Binder variants against ribosome maturation factor RimM

The target is RimM from Alphaproteobacteria, a factor that helps the small ribosomal subunit mature.

Target sequence: MANKLITIAQIKGAHGVRGEARIRSYTADPVACFSYGPFLDEAGKPVLTPVKWRPVKDGFVVTFRENLQREAVAALRGTKLYAPREALPATDEDEFYITDLLGLDAVSPEGEHLGKIASVQNFGAGDLLEIDTSSGRIFVAFTRDAVPDISLNDRKVTVILPEDDGEDGAEEKG

Starting binder sequence: QSPLFQRVRRGFPRSPAFQRAAAAFGMAGRDGTSRAELVAREEFRLHYRRASPEEKRMVDRFLENLEKGIRQ

Modelled complex:
């Protein structure tokens, strides 16, 4: 049983004098980070159990069951908090967690191995997959036509690379 | 550290010209290429010229955001 861990939040520092912490959530619905049980450390050990939270600008102020003093909470600034991947809800067929896409094998429609997904980037007008290939890193738009098939079970992503002028794929011009 | 837990949605199909512009834009962002340098590249100009009016507007938004990020 592989227990993949996903970063779901980060402690930004202490809040007040009663052991509350400021937390930034990494979940798409920010409050969802509190729904997966106790926060885990990077080794998968339960370390902090949230019991109350309220929204603030860019995150939450959180009270933990562990009842930490302010100084202890301040020392945790920057600490990343994890949940098991299997605790996360399923997504629809076109929506994927970034962490599930990283490291997948990028293959051509013919099955040729092109490389691995290195990151997902967005420079303001849409998501791009960065693929680490033998010839260097390349980017493709994360769209149904450029990425027609994604199989998390097979750990593969089918990718159709942009053509250079005078190469294959130009015959569709009409 | 980027939030790896964030979700991304696979977009609707785009033209080959848009796909080429998006790839060039990603490389420019990775390399720190300015808007002026990107638009000076012949490959980028060729793909932009072939893009539909809607796709041109989307690419123009990419370029605008890149310039704002560099200047800010």
């Amino acid at each position: 049983m592989a227990n993949k861990l996903i970063t779901i939040a980060q402690i930004k520092g202490a809040h007040g004098v009663r052991g509350e912490a400021r937390i930034r959530s990494y979940t798409a619905d920010p409050v969802a980070c509190f729904s997966y049980g106790p926060f885990l450390d990077e080794a998968g050990k339960p370390v902090l159990t949230p019991v109350k939270w309220r929204p603030v600008k860019d995150g939450f102020v959180v009270t933990f069951r562990e009842n930490l003093q302010r100084e202890a909470v301040a020392a945790l600034r920057g600490t990343k908090l994890y949940a098991p991947r299997e605790a996360l809800p399923a997504t629809d067929e076109d929506e994927f967690y970034i962490t599930d896409l990283l490291g997948l094998d990028a293959v051509s429609p013919e099955g040729e191995h092109l490389g691995k997904i290195a990151s997902v980037q967005n420079f303001g007008a849409g998501d791009l997959l960065e693929i680490d290939t033998s010839s260097g890193r390349i980017f493709v738009a994360f769209t149904r036509d450029a990425v027609p098939d994604i199989s998390l079970n097979d750990r593969k992503v089918t990718v159709i690379l942009p053509e250079d002028d005078g190469e294959d794929g130009a015959e569709e011009k009409g | 550290q980027s939030p790896l837990f964030q979700r991304v949605r696979r977009g609707f199909p785009r033209s080959p010209a848009f796909q080429r512009a998006a790839a060039a834009f990603g490389m420019a962002g990775r390399d720190g290429t300015s808007r002026a340098e990107l638009v000076a590249r012949e490959e980028f100009r060729l793909h932009y010229r072939r893009a539909s009016p809607e796709e041109k507007r989307m690419v123009d938004r990419f370029l605008e955001n890149l310039e704002k990020g560099i200047r800010q």

The site on RimM is mostly loops and strands, and it is rich in acidic residues. It includes a stretch from D92 to T99, a loop around F123, a strand and loop from R137 to I150, and the tail from P162 to D165. The 72-residue binder lays its extended N-terminal loop across this surface and adds contacts from its first and fourth helices. All structures and binding effects here are computed estimates that would need confirming by experiment.

Design 1 makes the edit Q19L in the binder's first helix, where the glutamine hydrogen-bonds to target T143 and D145. The Q19L variant shows reduced predicted binding compared with the start. It cannot be placed on the target reliably, so its contacts are unknown. A leucine side chain cannot form either hydrogen bond, which may explain the drop.

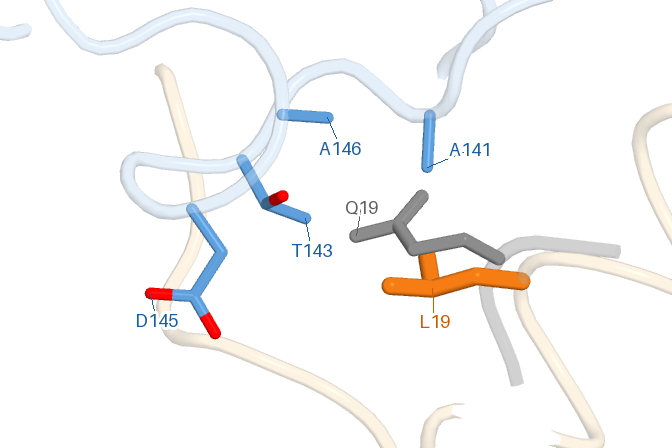
Q19L beside target A141, T143, D145 and A146, with the old side chain in gray, the new one in orange and target residues in blue. Only one of the repeated predictions is pictured each time, with dashes for its possible hydrogen bonds; the text goes by what most predictions agree on, which may be fewer bonds.

Design 2 makes Q19M on the starting binder, replacing the same partner of target T143 and D145 with a longer, flexible side chain. The modelled grip of the Q19M variant on the target loosens. Its position is also uncertain, and flexibility apparently does not make up for the missing amide. The start remains the running best.

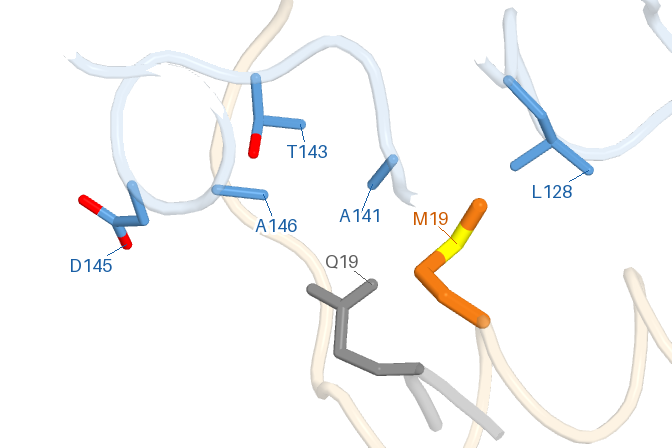
Q19M with target L128, A141, T143, D145 and A146.

Design 3 looks at R7L in the binder's N-terminal loop. The arginine lies against target E95, F96 and Y97 and forms a salt bridge with E95. Predicted call: reduces binding. No dependable bound arrangement emerges. Losing a positive charge beside this acidic stretch is a plausible cause, and R7 stays.

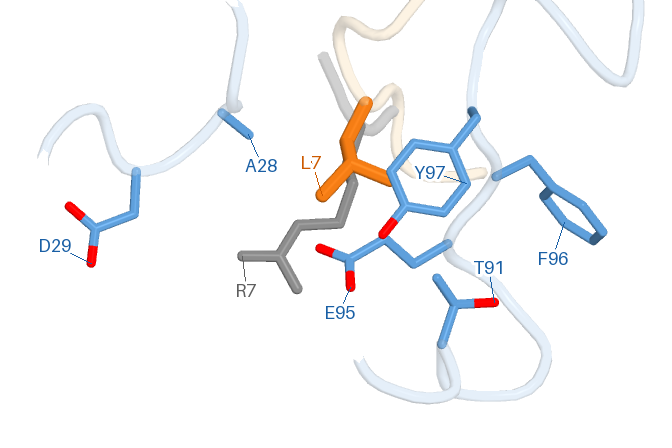
R7L with nearby target residues, including E95, F96 and Y97.

Design 4 combines F12P in the binder's loop with G29F in its first helix. F12 only grazes target T143 and D145, and G29 hardly reaches target F123. The double variant shows greatly improved predicted binding and becomes the running best, carrying both edits forward. P12 stays in light contact with the target, while F29 now rests against target F123. Elsewhere, binder R20 gains a salt bridge to target D165, and binder R61 a hydrogen bond to the backbone of target G124. Proline may stiffen the loop and phenylalanine may add useful aromatic packing, but their contributions cannot be separated here.

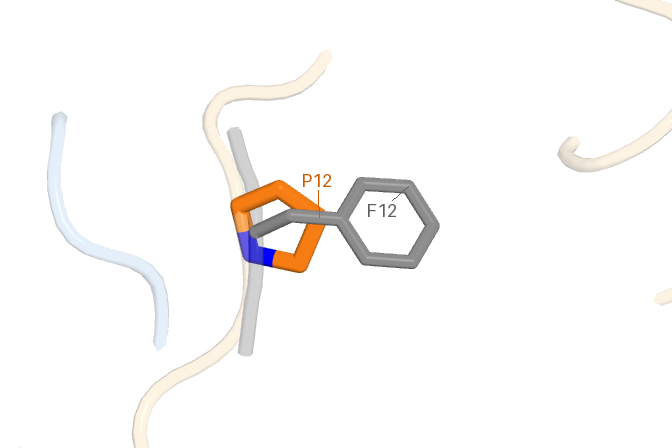
F12P, with no target residue near enough to be drawn.

Design 5 puts Q19W on the new running best, setting a large ring where the glutamine bonds to target T143 and D145. The predicted grip of the Q19W variant loosens sharply, and the edit is dropped. The tryptophan lies against target A146, I160, L161 and P162, but both hydrogen bonds are gone, as are the new links from binder R20 and R61. Added nonpolar contact seems a poor trade for the glutamine's polar bonds.

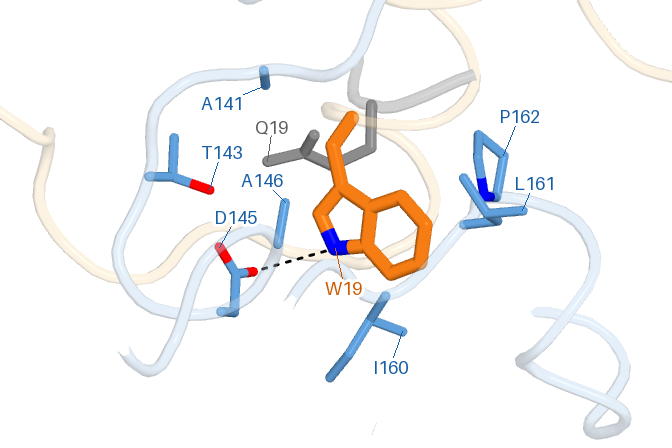
Q19W among target residues including T143, D145, A146, I160, L161 and P162.

Design 6 looks at S2R, near the binder's N terminus, where the serine has no lasting contact with the target. Predicted call: enhances binding. The arginine leans on target I98, hydrogen-bonds to the backbone of V120 and forms a salt bridge with D127, although binder M27 loses touch with target F139. Its length and charge probably anchor an otherwise loose chain end. S2R joins the running best.

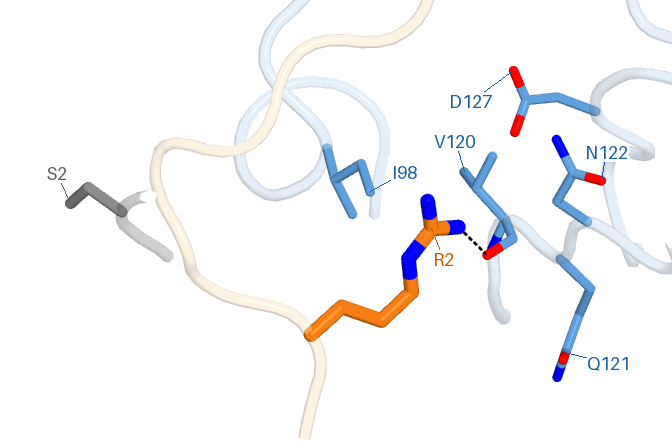
S2R with target I98, V120 and D127, the old binder overlaid on the new pose.

Design 7 makes P16Q in the binder's first helix, at a proline with no consistent target partner. The P16Q variant shows essentially unchanged predicted binding. The glutamine gains a hydrogen bond to the backbone of target E163, but a bond to this probably mobile tail may be worth little more than one to water. The running best keeps P16.

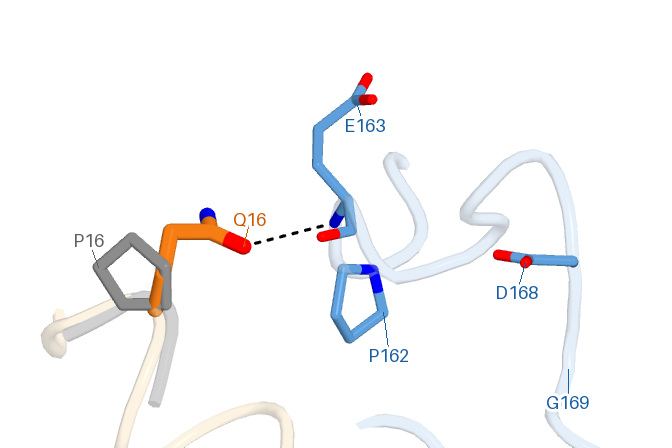
P16Q with target P162, E163, D168 and G169.

Design 8 reverses a charge in the binder's loop with R10E. The arginine sits among target D94, F142, T143, R144, V147 and I150. It forms a salt bridge and a main-chain hydrogen bond with D94, and also bonds to the backbone of V147 and P148. The computed grip of the R10E variant loosens greatly, and R10 stays. The variant has no reliable placement. Glutamate would likely repel target D94, and it cannot donate hydrogen bonds to backbone carbonyls.

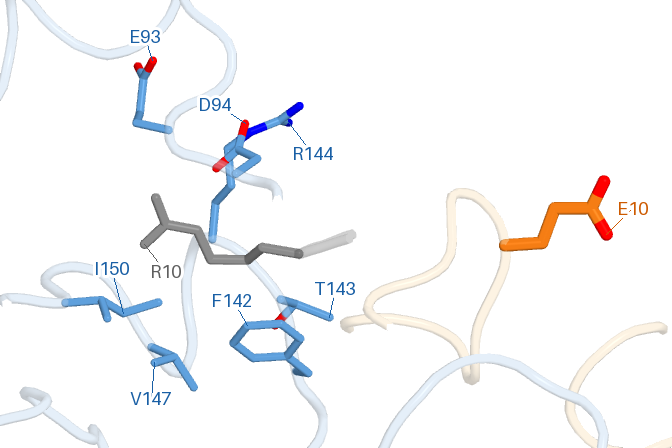
R10E laid onto the earlier design's pose, with target D94, F142, R144, V147 and I150.

Design 9 looks at R10W, putting an aromatic ring in the same niche between target D94 and the F142 to I150 segment. Predicted call: strongly reduces binding. Tryptophan keeps most of the packing and a bond to the backbone of target V147, but loses the bonds to D94 and P148. Binder G11 also loses its main-chain bond to target R144, and gains elsewhere do not compensate. Together with R10E, this suggests that the niche needs arginine's charge and hydrogen-bond donors as well as bulk. The edit is dropped.

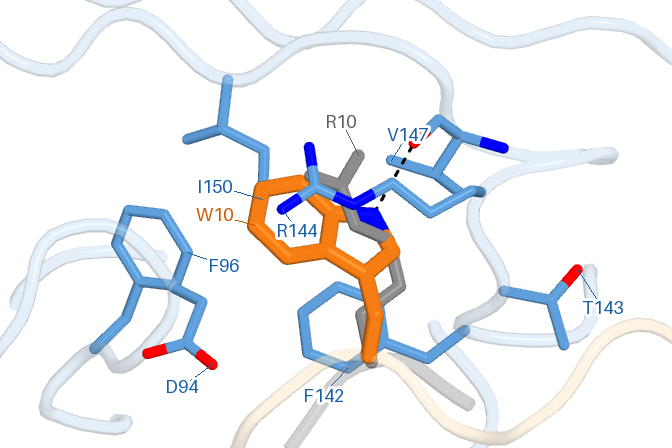
R10W with target D94, F96, F142, V147 and I150, the old binder overlaid on the new pose.

Design 10 makes F18K in the binder's first helix, where the phenylalanine only brushes target A141. The F18K variant shows much weaker predicted binding and is set aside. Lysine finds no stable target contact, while binder F25 parts from target F123 and binder F62 from target A125. The slight direct contact does not explain so large a loss. F18 may instead support the binder's own core and keep its helices in position.

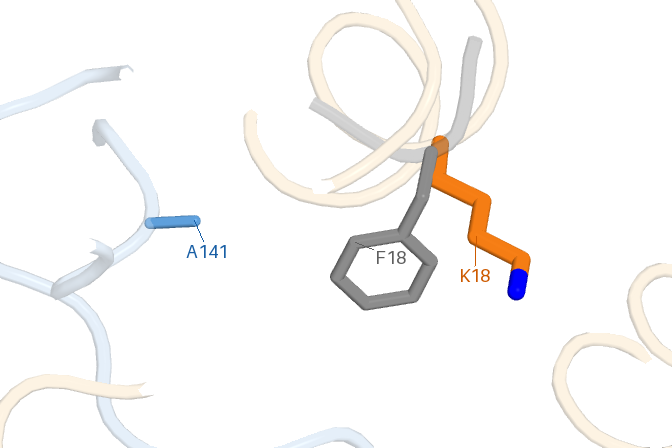
F18K beside target A141.

Design 11 pairs G26A with F29D in the binder's first helix. G26 just reaches target F139, and F29 rests on target F123. The modelled grip of this variant loosens markedly, so neither edit is kept. A26 contacts target F123 and F139, D29 still meets F123, and binder A23 and M27 gain contact with F139. Binder Q19, however, loses its bond to target T143. A carboxylate against an aromatic face may be costly, or the added methyl may shift the helix. Neither edit is tested alone.

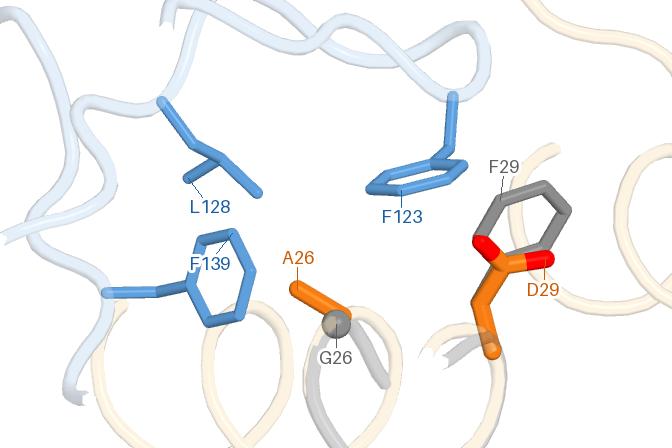
G26A and F29D with target F123, L128 and F139, the old binder overlaid on the new pose.

Design 12 looks at Q19M again, now alongside S2R, F12P and G29F. Here the glutamine bonds to target T143 and D145 and also touches P162. Predicted call: greatly reduces binding. Methionine lies against target D145 and A146 without hydrogen-bonding, and binder R2, F25 and F62 each lose an interaction. The glutamine's bonds may help seat the binder well beyond this one position. Q19 is retained.

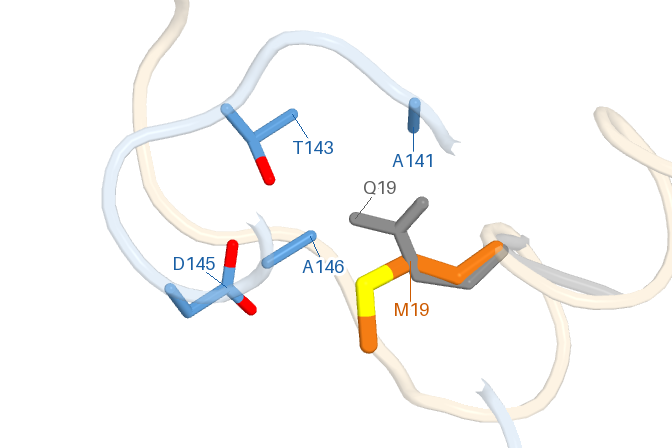
Q19M with target A141, T143, D145 and A146, the old binder overlaid on the new pose.

Design 13 makes Q19L on the same running best, again replacing the glutamine that meets target T143, D145 and P162. The Q19L variant shows reduced predicted binding and is not carried forward. Leucine contacts only target A146, and binder F25, R61 and F62 lose interactions with the target loop from F123 to A125. Leucine, methionine and tryptophan all fall short, which points to the amide as the feature that matters.

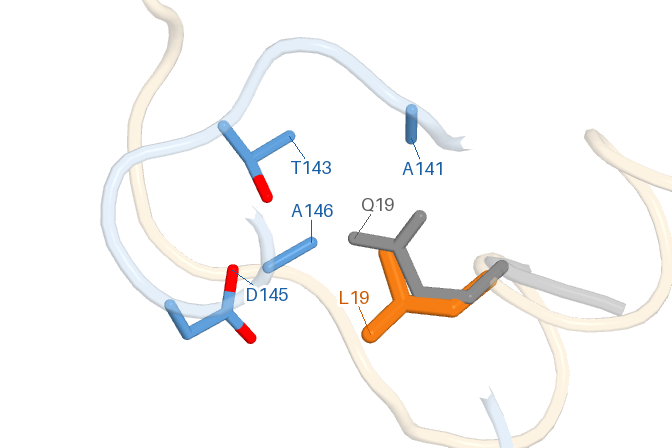
Q19L with target A141, T143, D145 and A146, the old binder overlaid on the new pose.

Design 14 makes R20D in the binder's first helix. The arginine lies along target P162 and D164 and hydrogen-bonds to the backbone of E163. The predicted grip of the R20D variant loosens a great deal, and R20 stays. The short aspartate scarcely reaches target P162, and binder R2 and R61 lose their bonds to the target backbone. Lost reach and repulsion from the acidic tail are the likely reasons.

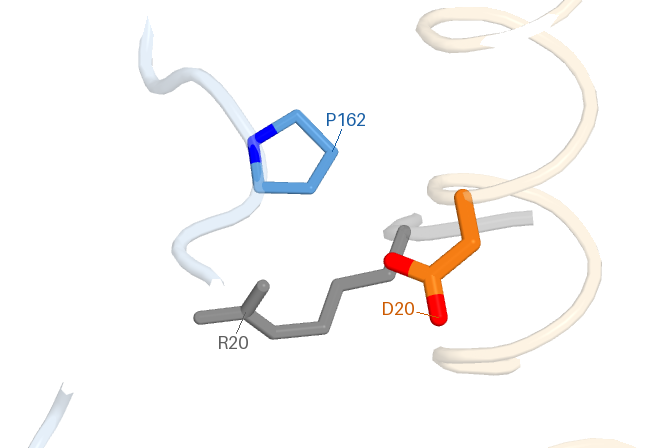
R20D beside target P162, the old binder overlaid on the new pose.

Design 15 looks at F62M in the binder's fourth helix, where the phenylalanine sits against target F123 and A125. Predicted call: enhances binding. Methionine keeps both partners. Binder M27 regains target F139, and binder Q19 exchanges its bond to target D145 for packing and a backbone bond at A141. A flexible nonpolar side chain may let the helices settle better, though the local contacts alone do not explain the gain. F62M joins the running best.

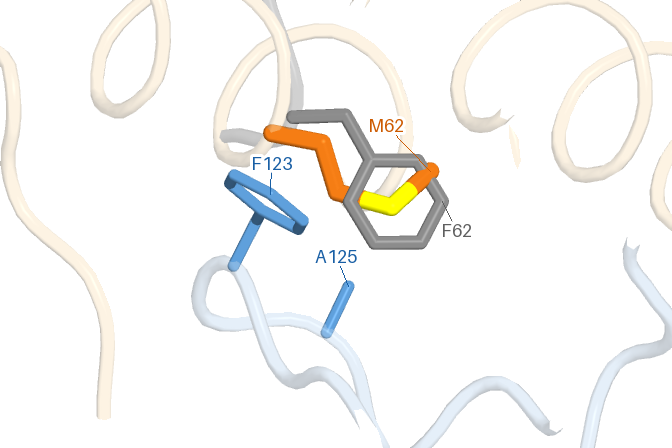
F62M with target F123 and A125, the old binder overlaid on the new pose.

Design 16 makes F5D in the binder's N-terminal loop, where the ring contacts target I6, I8, T27 and L88. The F5D variant shows improved predicted binding, and the edit is kept. Aspartate sits against target T27, L88 and Y97 and hydrogen-bonds to the backbone of A28. Binder L4, V8 and R9 gain contact with target I6, F96 and E95 respectively, while binder R10 gives up bonds to the backbone of target E93 and D94. The new hydrogen bond and a resettled loop may outweigh the lost hydrophobic contact.

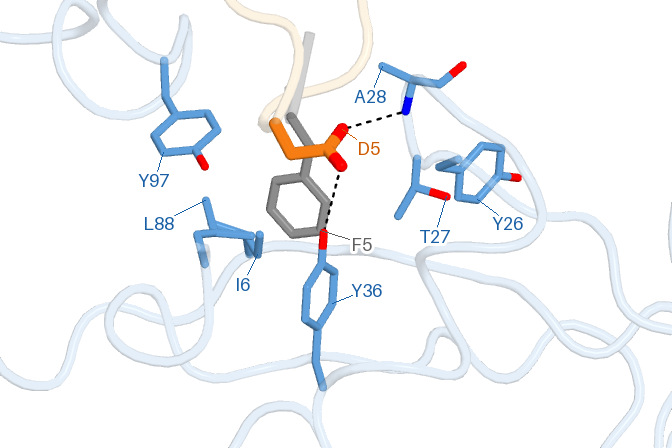
F5D among target residues including I6, T27, A28, L88 and Y97.

Design 16 is the overall best, carrying S2R, F5D, F12P, G29F and F62M. Its predicted binding is far better than that of the start, and its interface is modelled with confidence.

Final binder sequence: QRPLDQRVRRGPPRSPAFQRAAAAFGMAFRDGTSRAELVAREEFRLHYRRASPEEKRMVDRMLENLEKGIRQ

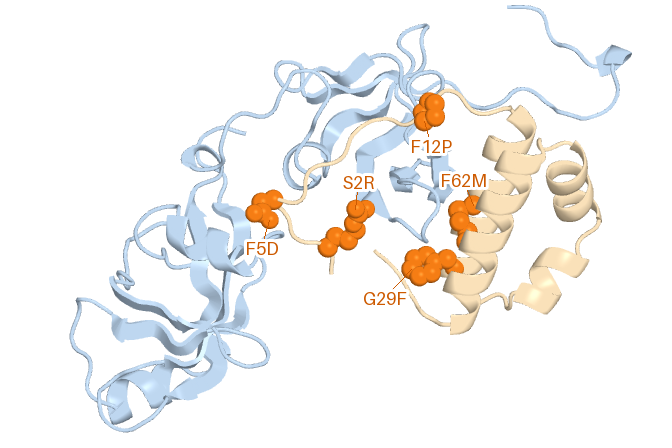
The whole final complex, with the target in pale blue, the binder in pale orange and the side chains that differ from the start as orange spheres.

The predictions favor a binder whose extended loop pairs its backbone with target F96, I98, T99, F142 and R144 and offers arginines to the acidic surface. Binder R2 pairs with target D127 and binder R7 with target E95, while binder R10 reaches the backbone of target V147 and P148. Binder position 5 does better with an aspartate bonding to the backbone of target A28 than with phenylalanine, so the preferred charge depends on the immediate neighbors.

In the binder's helices, the predictions favor glutamine at 19 for hydrogen bonds around target T143, arginine at 20 beside the acidic tail, and phenylalanine over lysine at 18. Around target F123 they favor nonpolar side chains: methionine at binder position 62 and phenylalanine at 29, the latter introduced together with proline at 12. They argue against hydrophobic replacements for binder R7, R10 or Q19, acids at 10 or 20, and the G26A and F29D pair. On this target, extra packing is not expected to make up for the loss of a well-placed polar side chain.